Interviewer: The target here is NADP-dependent alcohol dehydrogenase C 2 from Sphingobacterium, an enzyme family that interconverts alcohols and aldehydes or ketones. The chain shown may be only one domain of it. The binder is a minibinder of 87 residues.
Target sequence: MIKSKGYAAKDSNSPLEYWEFERRELGANDVLIDILYSGICHSDIHQVHDEWGGTQYPIVPGHEIVGRISAVGPGVTKFKKGDLAGVGCMVASCGECDNCKSDQQQFCSEKKTVWTYNSKDVMHDHSFTFGGYSNNIVADADFVCMCRNLWTLKRWHRYSALESPPIRH
Starting design: QYHFEDLFPRFIVDDFEKGNSTAEAYEFMRELKDKKISKKNYKKLKKAKEKMRKKALKKYGISDDYIIPFDIFKEYMKEAKKIVKNQ

Folding the sequences together gives this model.
């Protein structure tokens, strides 16, 4: 298990509190990202307040993430340690259905889309995902975007909205 | 209705060794979201946010309005809380 620390709400009415937790181990196609920047979206507040139902606590929000890769799995070829990288709303999917193959992983036909937080990781260890209000994150390399500089952060924000357009909050 | 996300920097430099800037920003945003903000005070908040951006440029050379160091953001939060307290 990978040691992590961040901020969690323990229920829908609690403030964020410091919390130490564990993440799943790095698999062959995964990267570990040390988080440098975490975007704050109003949807994080809505989710923590359980406005849509189905929120699992403790919850660590954040799905607009930029950091540096600190480790890569043995199958990862497109990233290396030290690269700037971004993570958006999703961290895994089946990868094999027509929707996943056409970059519509939010509509995974096998219903195996794994969201960056508040999601059961059915593609890996069935643990719940914890988001970017934290010091690190594990993500499937296919859901990681290369960042060339801090200005890509602005473009990443726009692409995150475009990459998940039908359900944009 | 106001776009409350317009009142916050998009990304804050998080330094868990020196503090919890993300958690402080989140709690400020959450508290502000629950308040009824007058149009007058909304304009004041937008001006305070622009002042924050200019300070980041002057002190750190950061021209991007998405990335704000915590010391600058903390000043913005202080000013913003004062503005909404007077409402």
How does the starting design sit on the target?

Designer: Two parts of the binder do most of the work: a loop running from about Glu5 to Asn20, and the first helix, from Thr22 to Lys33. In the loop, the binder's Phe11 lies against the target's Tyr37 and Leu153, Arg10 pairs its charge with the target's Glu64, and Phe16 rests on Gly6, Tyr7, Ser134 and Asn135. In the helix, the binder's Tyr26 packs among the target's Leu16, Asp44, Ile45, Val48 and Tyr133. A later loop adds Tyr66 on the target's Lys154 and Ile67 on Tyr37. All of this, structures and verdicts alike, comes out of a computer model; nobody has measured any of it at the bench.

Interviewer: The first round joins three substitutions, F16Y/Y26P/E27H, one in the loop and two in the first helix. What happens?

Designer: The combination is predicted to be strongly deleterious, so the starting design remains the working design. Before the change, Phe16 and Tyr26 make the broad contacts I just described, while Glu27 packs on the target's Pro15 and hydrogen-bonds to the backbone of Leu16. Afterwards the model can't place the binder reliably, so no new contacts can be read. Proline is a poor fit inside a helix, which probably hurts, but the three changes aren't separated.

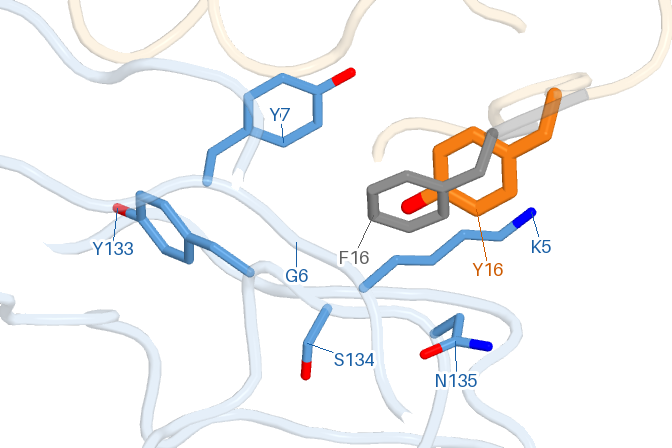
F16Y laid onto the earlier design's pose, with the old side chain in gray, the new one in orange and target residues including Tyr7, Ser134 and Asn135 in blue. The close-ups each come from a single predicted structure, whose polar contacts are dashed; only those that persist from model to model count as bonds in the text.

Interviewer: Next comes E5M/F11K/A25V, two loop positions and one in the helix.

Designer: By the score this is far inferior, and the working design is unchanged. Glu5 starts out hydrogen-bonded to the target's His42, Phe11 packs on Tyr37, Ser38, Gly39, Glu64 and Leu153, and Ala25 only brushes Ile40. The variant has no dependable placement. Swapping an aromatic ring for a charged lysine beside Tyr37 and Leu153 is a plausible cause, though the round can't assign blame to one substitution.

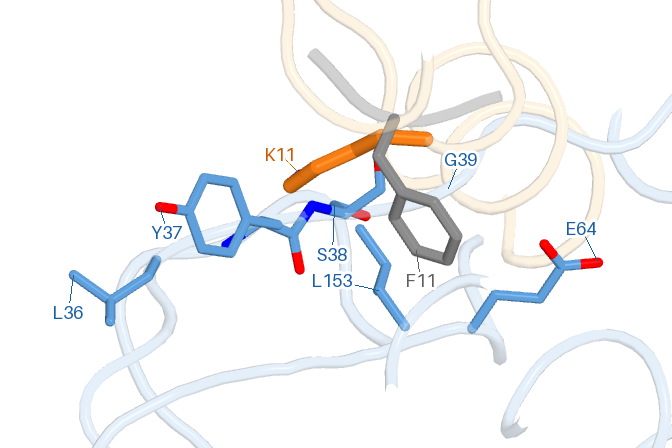
F11K laid onto the earlier design's pose, with the target's Tyr37, Glu64 and Leu153 among the residues drawn.

Interviewer: Then R10V/N20F/Y26W. Two of these bring in a larger aromatic residue, and one removes a charge.

Designer: Again the prediction is strongly deleterious, and none of the three is kept. Arg10 loses its charge, and with it any means of pairing with the target's Glu64; it also starts out in contact with His157. Asn20 begins against Tyr7, and Tyr26 in its pocket of Leu16, Asp44, Ile45, Val48 and Tyr133. Once more the model finds no trustworthy pose. Tryptophan is bulkier than tyrosine and may not fit that pocket, but this is only one of three candidate explanations.

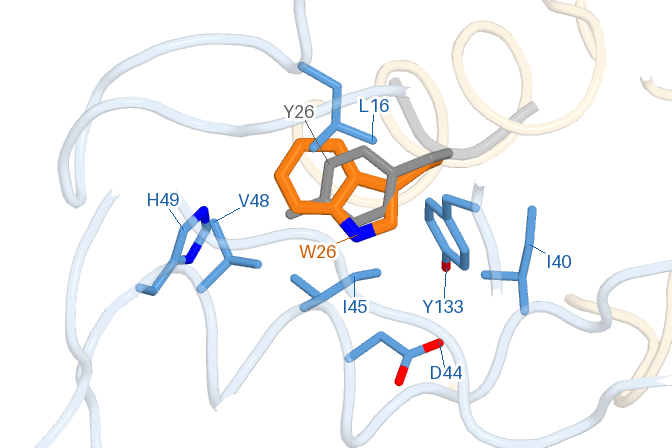
Y26W, with the target's Leu16, Asp44, Ile45, Val48 and Tyr133 among the residues drawn.

Interviewer: Now a single substitution, R30Q, in the first helix.

Designer: It is predicted to be deleterious, though less severely than the earlier combinations, and Arg30 stays. The arginine packs on the target's Ile45 and His49. Glutamine keeps a link to His49 through a hydrogen bond but no longer packs on Ile45, and elsewhere the binder's Phe16 loses Gly6. The likely cost is the lost packing on Ile45, since glutamine's shorter side chain offers less surface to a hydrophobic neighbour.

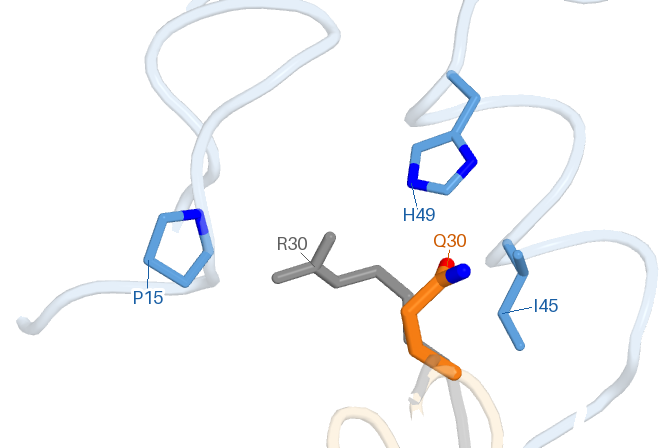
R30Q, with the target's Pro15, Ile45 and His49 drawn.

Interviewer: The next round returns to the loop with P9S/V13P/D14I.

Designer: This one is superior by the score, and all three substitutions carry forward into a new working design. Asp14 hardly meets the target's Leu36 at the start. Ile14 packs on Ile35, Leu36, Tyr37 and Ser38, and its backbone hydrogen-bonds with that of Leu36. Next to it, the binder's Ile12 gains a backbone pairing with Ser38 and packing on Ile40. Pro13 rests on Tyr37 just as Val13 did, residue 9 has no steady contact either way, and Lys33 loses Ile45. A hydrophobic side chain probably suits this stretch better than a charged one. The contacts point to D14I, but the round doesn't isolate it.

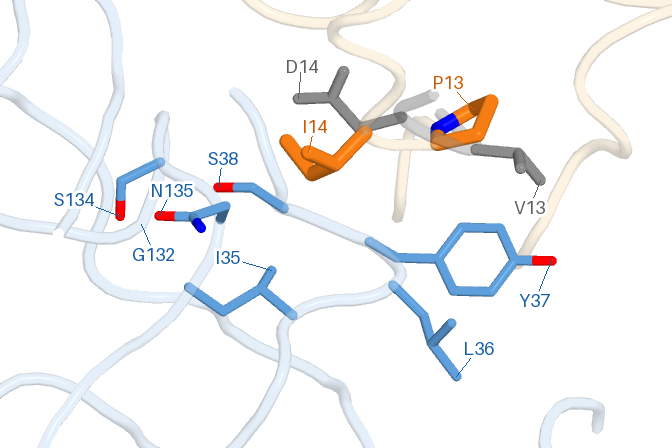
D14I and V13P, with the target's Ile35, Leu36, Tyr37 and Ser38 among the residues drawn.

Interviewer: On that new working design, E27I replaces an acidic helix residue with a hydrophobic one.

Designer: The substitution is predicted to be neutral, so it isn't adopted. Glu27 gives up both its packing on the target's Pro15 and its hydrogen bond to the backbone of Leu16, and Ile27 holds nothing steady in their place. Meanwhile the binder's Arg30 picks up a hydrogen bond to the backbone of Ser14, which may partly compensate.

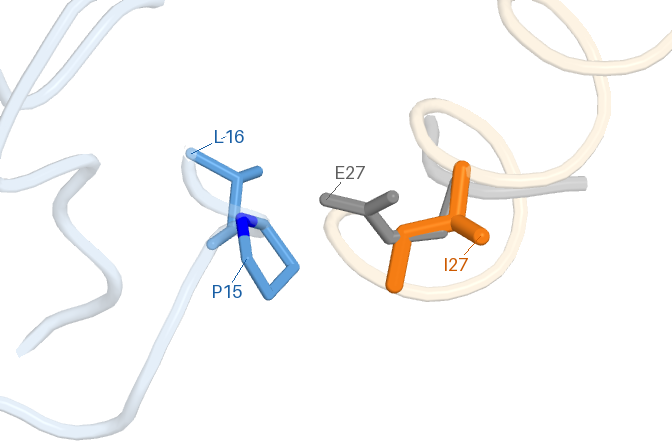
E27I, with the target's Pro15 and Leu16 drawn.

Interviewer: N20Y puts a large aromatic ring in the loop just before the helix. Does it help?

Designer: No, it is inferior by the score, and Asn20 is retained. The asparagine packs on the target's Tyr7, whereas the tyrosine merely grazes it. Nearby, Phe11 loses Tyr37 and Leu153, and Phe16 loses Lys5, while Lys33 regains Ile45. The added bulk probably disturbs the loop, which would fit the poor result of the combination containing N20F.

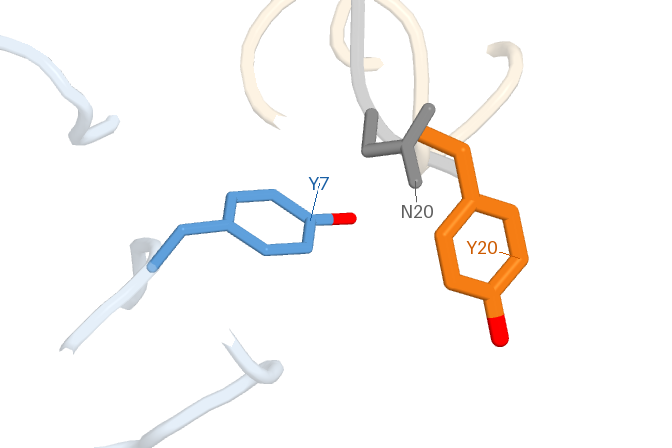
N20Y, with the target's Tyr7 drawn.

Interviewer: What about E5L, near the start of the chain?

Designer: Its predicted effect is neutral, and the working design keeps Glu5. The glutamate hydrogen-bonds to the target's His42, both to the side chain and to the backbone, and packs on it. Leucine can't replace those bonds and has no lasting contact. Other parts shift: Phe4 packs on Ile40 and Lys33 pairs with the target's Glu51, while Met29 lets go of Ile40 and Ile45. The bonds to His42 seem to count for little in the prediction.

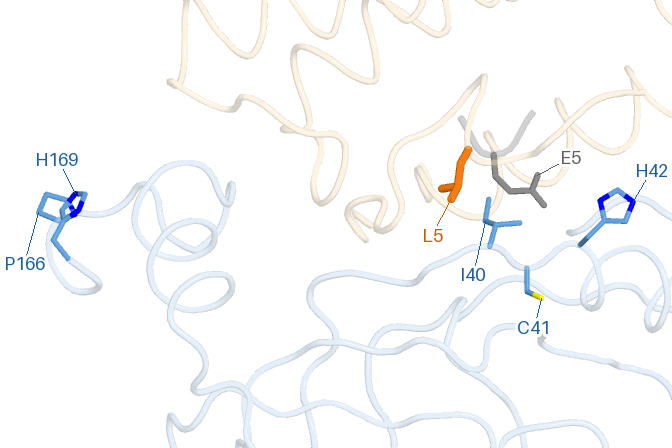
E5L, with the target's Ile40, Cys41 and His42 among the residues drawn.

Interviewer: E5D keeps the negative charge at the same position but shortens the side chain.

Designer: That too comes out neutral, and it isn't carried forward. Aspartate has the right charge but loses every contact Glu5 made with His42, probably because it is shorter. Lys33 gains packing on the target's Ile45. Together with E5L, this suggests position 5 is tolerant.

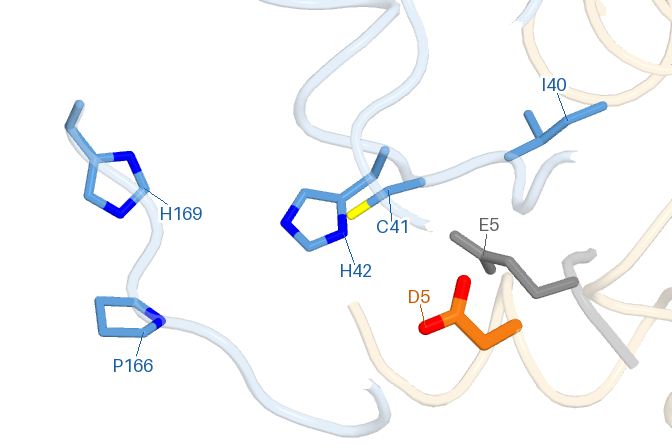
E5D, with the target's Ile40, Cys41 and His42 among the residues drawn.

Interviewer: R10N removes a positive charge from the loop. How does it fare?

Designer: It scores level with the working design, which therefore keeps Arg10. The arginine's salt bridge with the target's Glu64 disappears, because asparagine has no charge to offer, and Asn10 finds no stable partner. Lys33 again gains Ile45. The salt bridge looks chemically sensible, yet the model seems to give it little weight on its own.

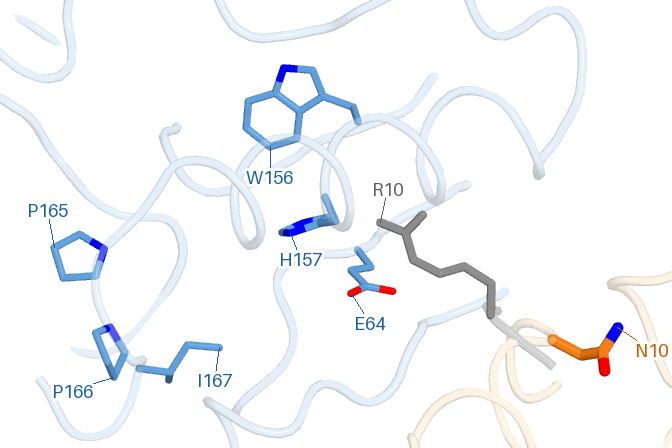
R10N, with the target's Glu64 and His157 among the residues drawn.

Interviewer: Another combination follows, D6E/T22Q/D64Q: one early loop position, the first residue of the helix and one later loop position.

Designer: Taken together they are predicted to be neutral, and none is adopted. Residue 6 has no steady contact before or after. Thr22 packs on the target's Ile40 and Tyr133, while Gln22 keeps only Tyr133. Residue 64 just skims Trp151 in both versions, and Lys33 gains Ile45. A flat result for a trio can hide opposing effects, so it says nothing firm about any one member.

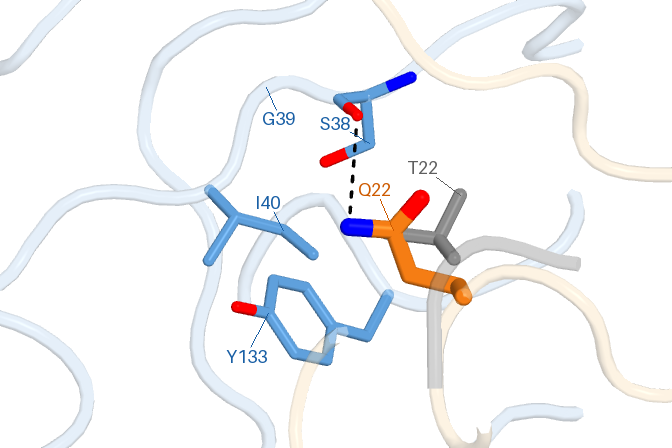
T22Q, with the target's Ser38, Gly39, Ile40 and Tyr133 drawn.

Interviewer: F11R tests a positive charge at position 11, this time alone.

Designer: It is predicted to be deleterious, and Phe11 stays. The phenylalanine packs on the target's Tyr37, Glu64, Val66, Leu153 and Trp156. Arginine makes only passing contact with Ser38, Gly39, Glu64 and Val66, and Met29 loses Ile45. Even with the acidic Glu64 close by, a charged chain is probably a poor substitute for an aromatic ring on this largely hydrophobic patch.

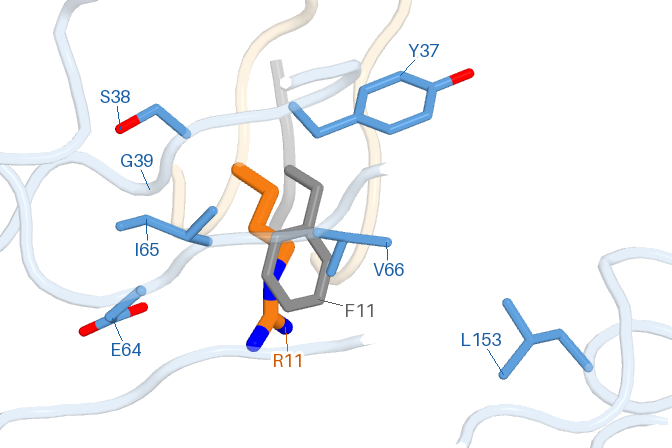
F11R, with the target's Tyr37, Glu64, Val66 and Leu153 among the residues drawn.

Interviewer: D6E now stands on its own, one acidic residue for another.

Designer: By the score it is far superior, and Glu6 joins the working design. The contacts don't explain why. Neither Asp6 nor Glu6 holds on to the target, and the only listed change is a loss, Ile14's packing on Leu36. The charge is the same and the side chain is slightly longer, so any benefit would have to be indirect, and the model doesn't show how it arises.

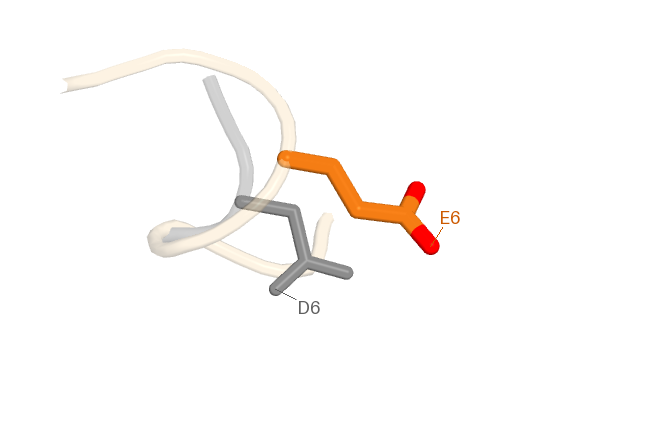
D6E, where no target residue is close enough to be drawn.

Interviewer: Building on that, F4Y/R30L/D34E changes one loop residue and two in the helix.

Designer: The trio is predicted to be deleterious, so the working design stands. Arg30 packs on the target's Ile45 and His49 and hydrogen-bonds to His49; Leu30 retains only the packing on His49. Tyr4 lightly touches His42, and residue 34 contacts nothing in either form. Elsewhere Glu5 gains Cys41, Ile14 regains Leu36 and Phe11 loses Ser38. The lost contact with Ile45 echoes R30Q, but here the cause isn't isolated.

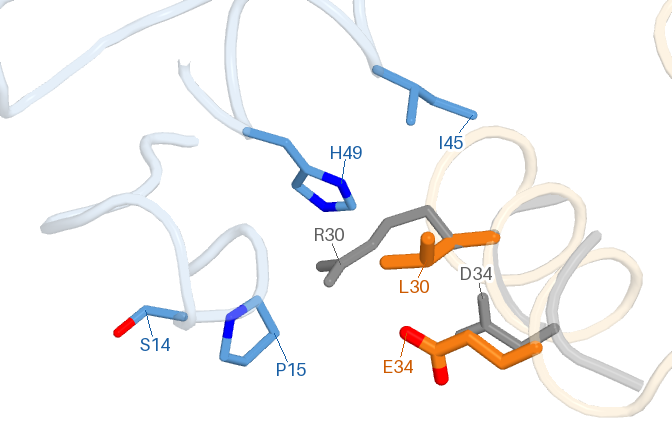
R30L and D34E, with the target's Ser14, Pro15, Ile45 and His49 drawn.

Interviewer: A23I/E27Y/I67V enlarges two helix residues and trims one in the later loop.

Designer: It is far inferior by the score, and all three are dropped. Surprisingly, the direct contacts survive: Ile23 still packs on the target's Tyr7 and Leu16, Tyr27 still packs on Pro15 and hydrogen-bonds to the backbone of Leu16, and Val67 keeps Tyr37 and adds Leu150. Asn20 and Ile62 even gain partners, Tyr7 and Trp151. The losses are Phe11 from Ser38 and Tyr26 from Val48, which seem too small to account for so large a drop.

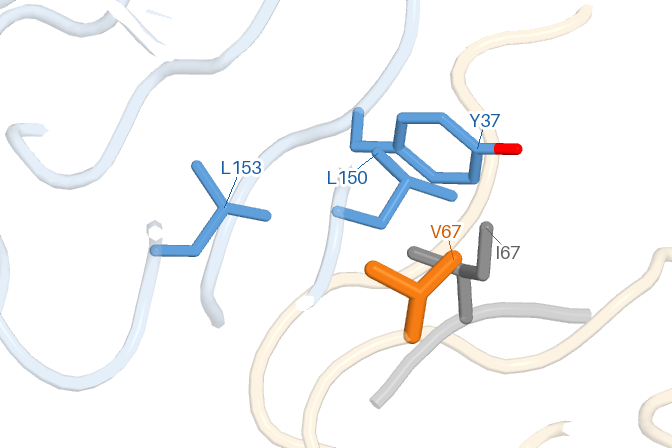
I67V, with the target's Tyr37, Leu150 and Leu153 drawn.

Interviewer: And I12L/R30A/I68V, which mixes two gentle swaps with the loss of an arginine?

Designer: The prediction is neutral, and the working design doesn't change. Leu12 preserves the backbone pairing with the target's Ser38 and the packing on Ile40, as expected for a similar hydrophobic residue. Ala30 gives up His49 but still packs on Ile45. Residue 68 goes from a faint touch on Tyr37 to nothing steady. Glu5 gains Cys41, Ile14 gains Leu36 and Phe11 loses Ser38. Across the variants at position 30, keeping Ile45 goes with the milder result, though two of the three come from combinations.

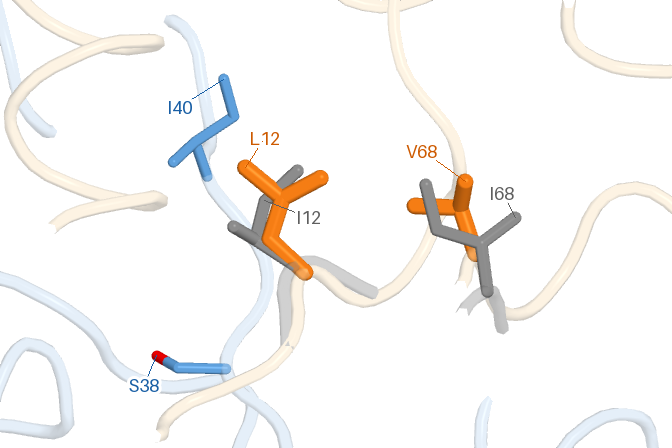
I12L and I68V, with the target's Ser38 and Ile40 drawn.

Interviewer: E27K reverses the charge at a position we've met before.

Designer: It is predicted to be strongly deleterious, and Glu27 remains. Lysine loses the packing on the target's Pro15 and the hydrogen bond to the backbone of Leu16, while Ile14 gains Leu36. Lost contact can't be the whole story, because E27I loses the same contacts and comes out neutral, albeit on an earlier working design. The positive charge itself is the likelier problem.

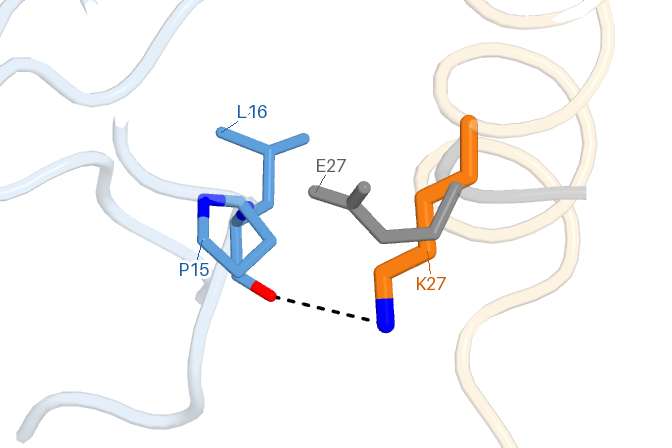
E27K, with the target's Pro15 and Leu16 drawn.

Interviewer: T22Q also returns, now without companions.

Designer: It is far inferior by the score, so Thr22 is kept. The contacts would suggest the opposite: Thr22 packs only on the target's Tyr133, whereas Gln22 also reaches Tyr7, Ser38 and Ile40 and hydrogen-bonds to the backbone of Ser38. Ile14 gains Leu36 too. Nothing in the contacts accounts for the drop. It does fit the earlier neutral trio, where a harmful T22Q could have masked a helpful D6E.

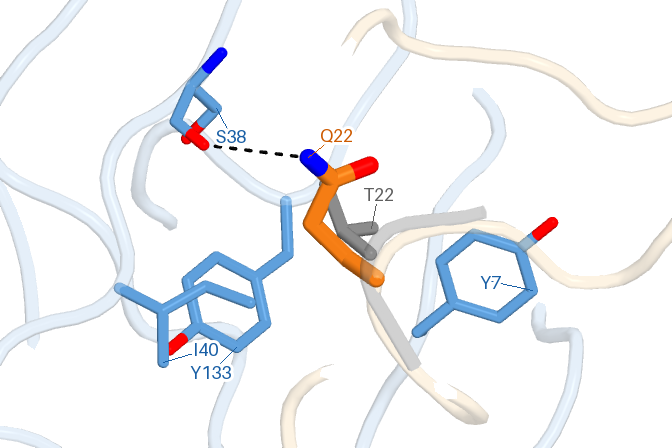
T22Q, with the target's Tyr7, Ser38, Ile40 and Tyr133 drawn.

Interviewer: So which design is best overall, and what sets it apart from the start?

Designer: The best is the working design carrying P9S/V13P/D14I and D6E, predicted to be far superior to the starting design, with a confidently modelled interface.
Final design: QYHFEELFSRFIPIDFEKGNSTAEAYEFMRELKDKKISKKNYKKLKKAKEKMRKKALKKYGISDDYIIPFDIFKEYMKEAKKIVKNQ

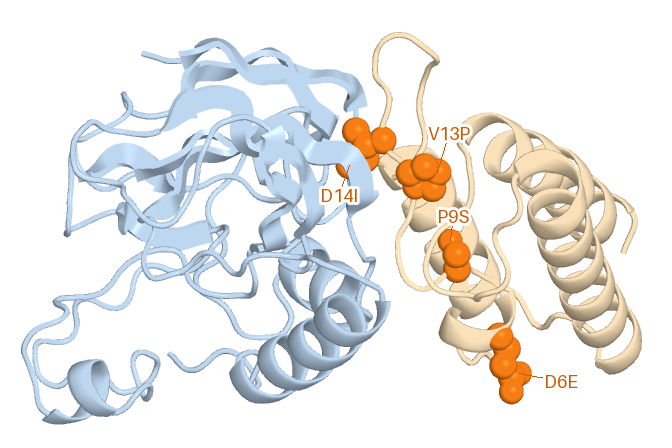
The whole final complex, target in pale blue and binder in pale orange, with the side chains that differ from the start shown as orange spheres.

Interviewer: What does this target want from a binder?

Designer: The predictions favor a hydrophobic loop laid along the target's strand residues Leu36 to Ser38. Positions 12 and 14 pair with it backbone to backbone; isoleucine serves at both, and leucine seems tolerated at 12. Position 11 wants an aromatic ring against Tyr37, Val66 and Leu153, and lysine or arginine is best avoided there.

On the helix, Tyr26 fills the pocket around Leu16, Ile45, Val48 and Tyr133. Proline and tryptophan appear there only in failing combinations, so keeping tyrosine is the cautious choice rather than a proven need. The same caution covers Phe16 and Ala23. Position 22 favors the small threonine over glutamine, and position 20 favors asparagine over a bulky ring. At 27, glutamate is a good choice, isoleucine is tolerated and lysine should be avoided. At 30, a side chain that keeps touching Ile45 seems preferable.

Positions 5 and 10 are more forgiving: their polar contacts with His42 and Glu64 can vanish singly at little predicted cost. Finally, contact counting has limits. D6E helps without touching the target, and T22Q hurts while touching more of it, so a new contact is a reason to test a substitution, not a reason to trust it.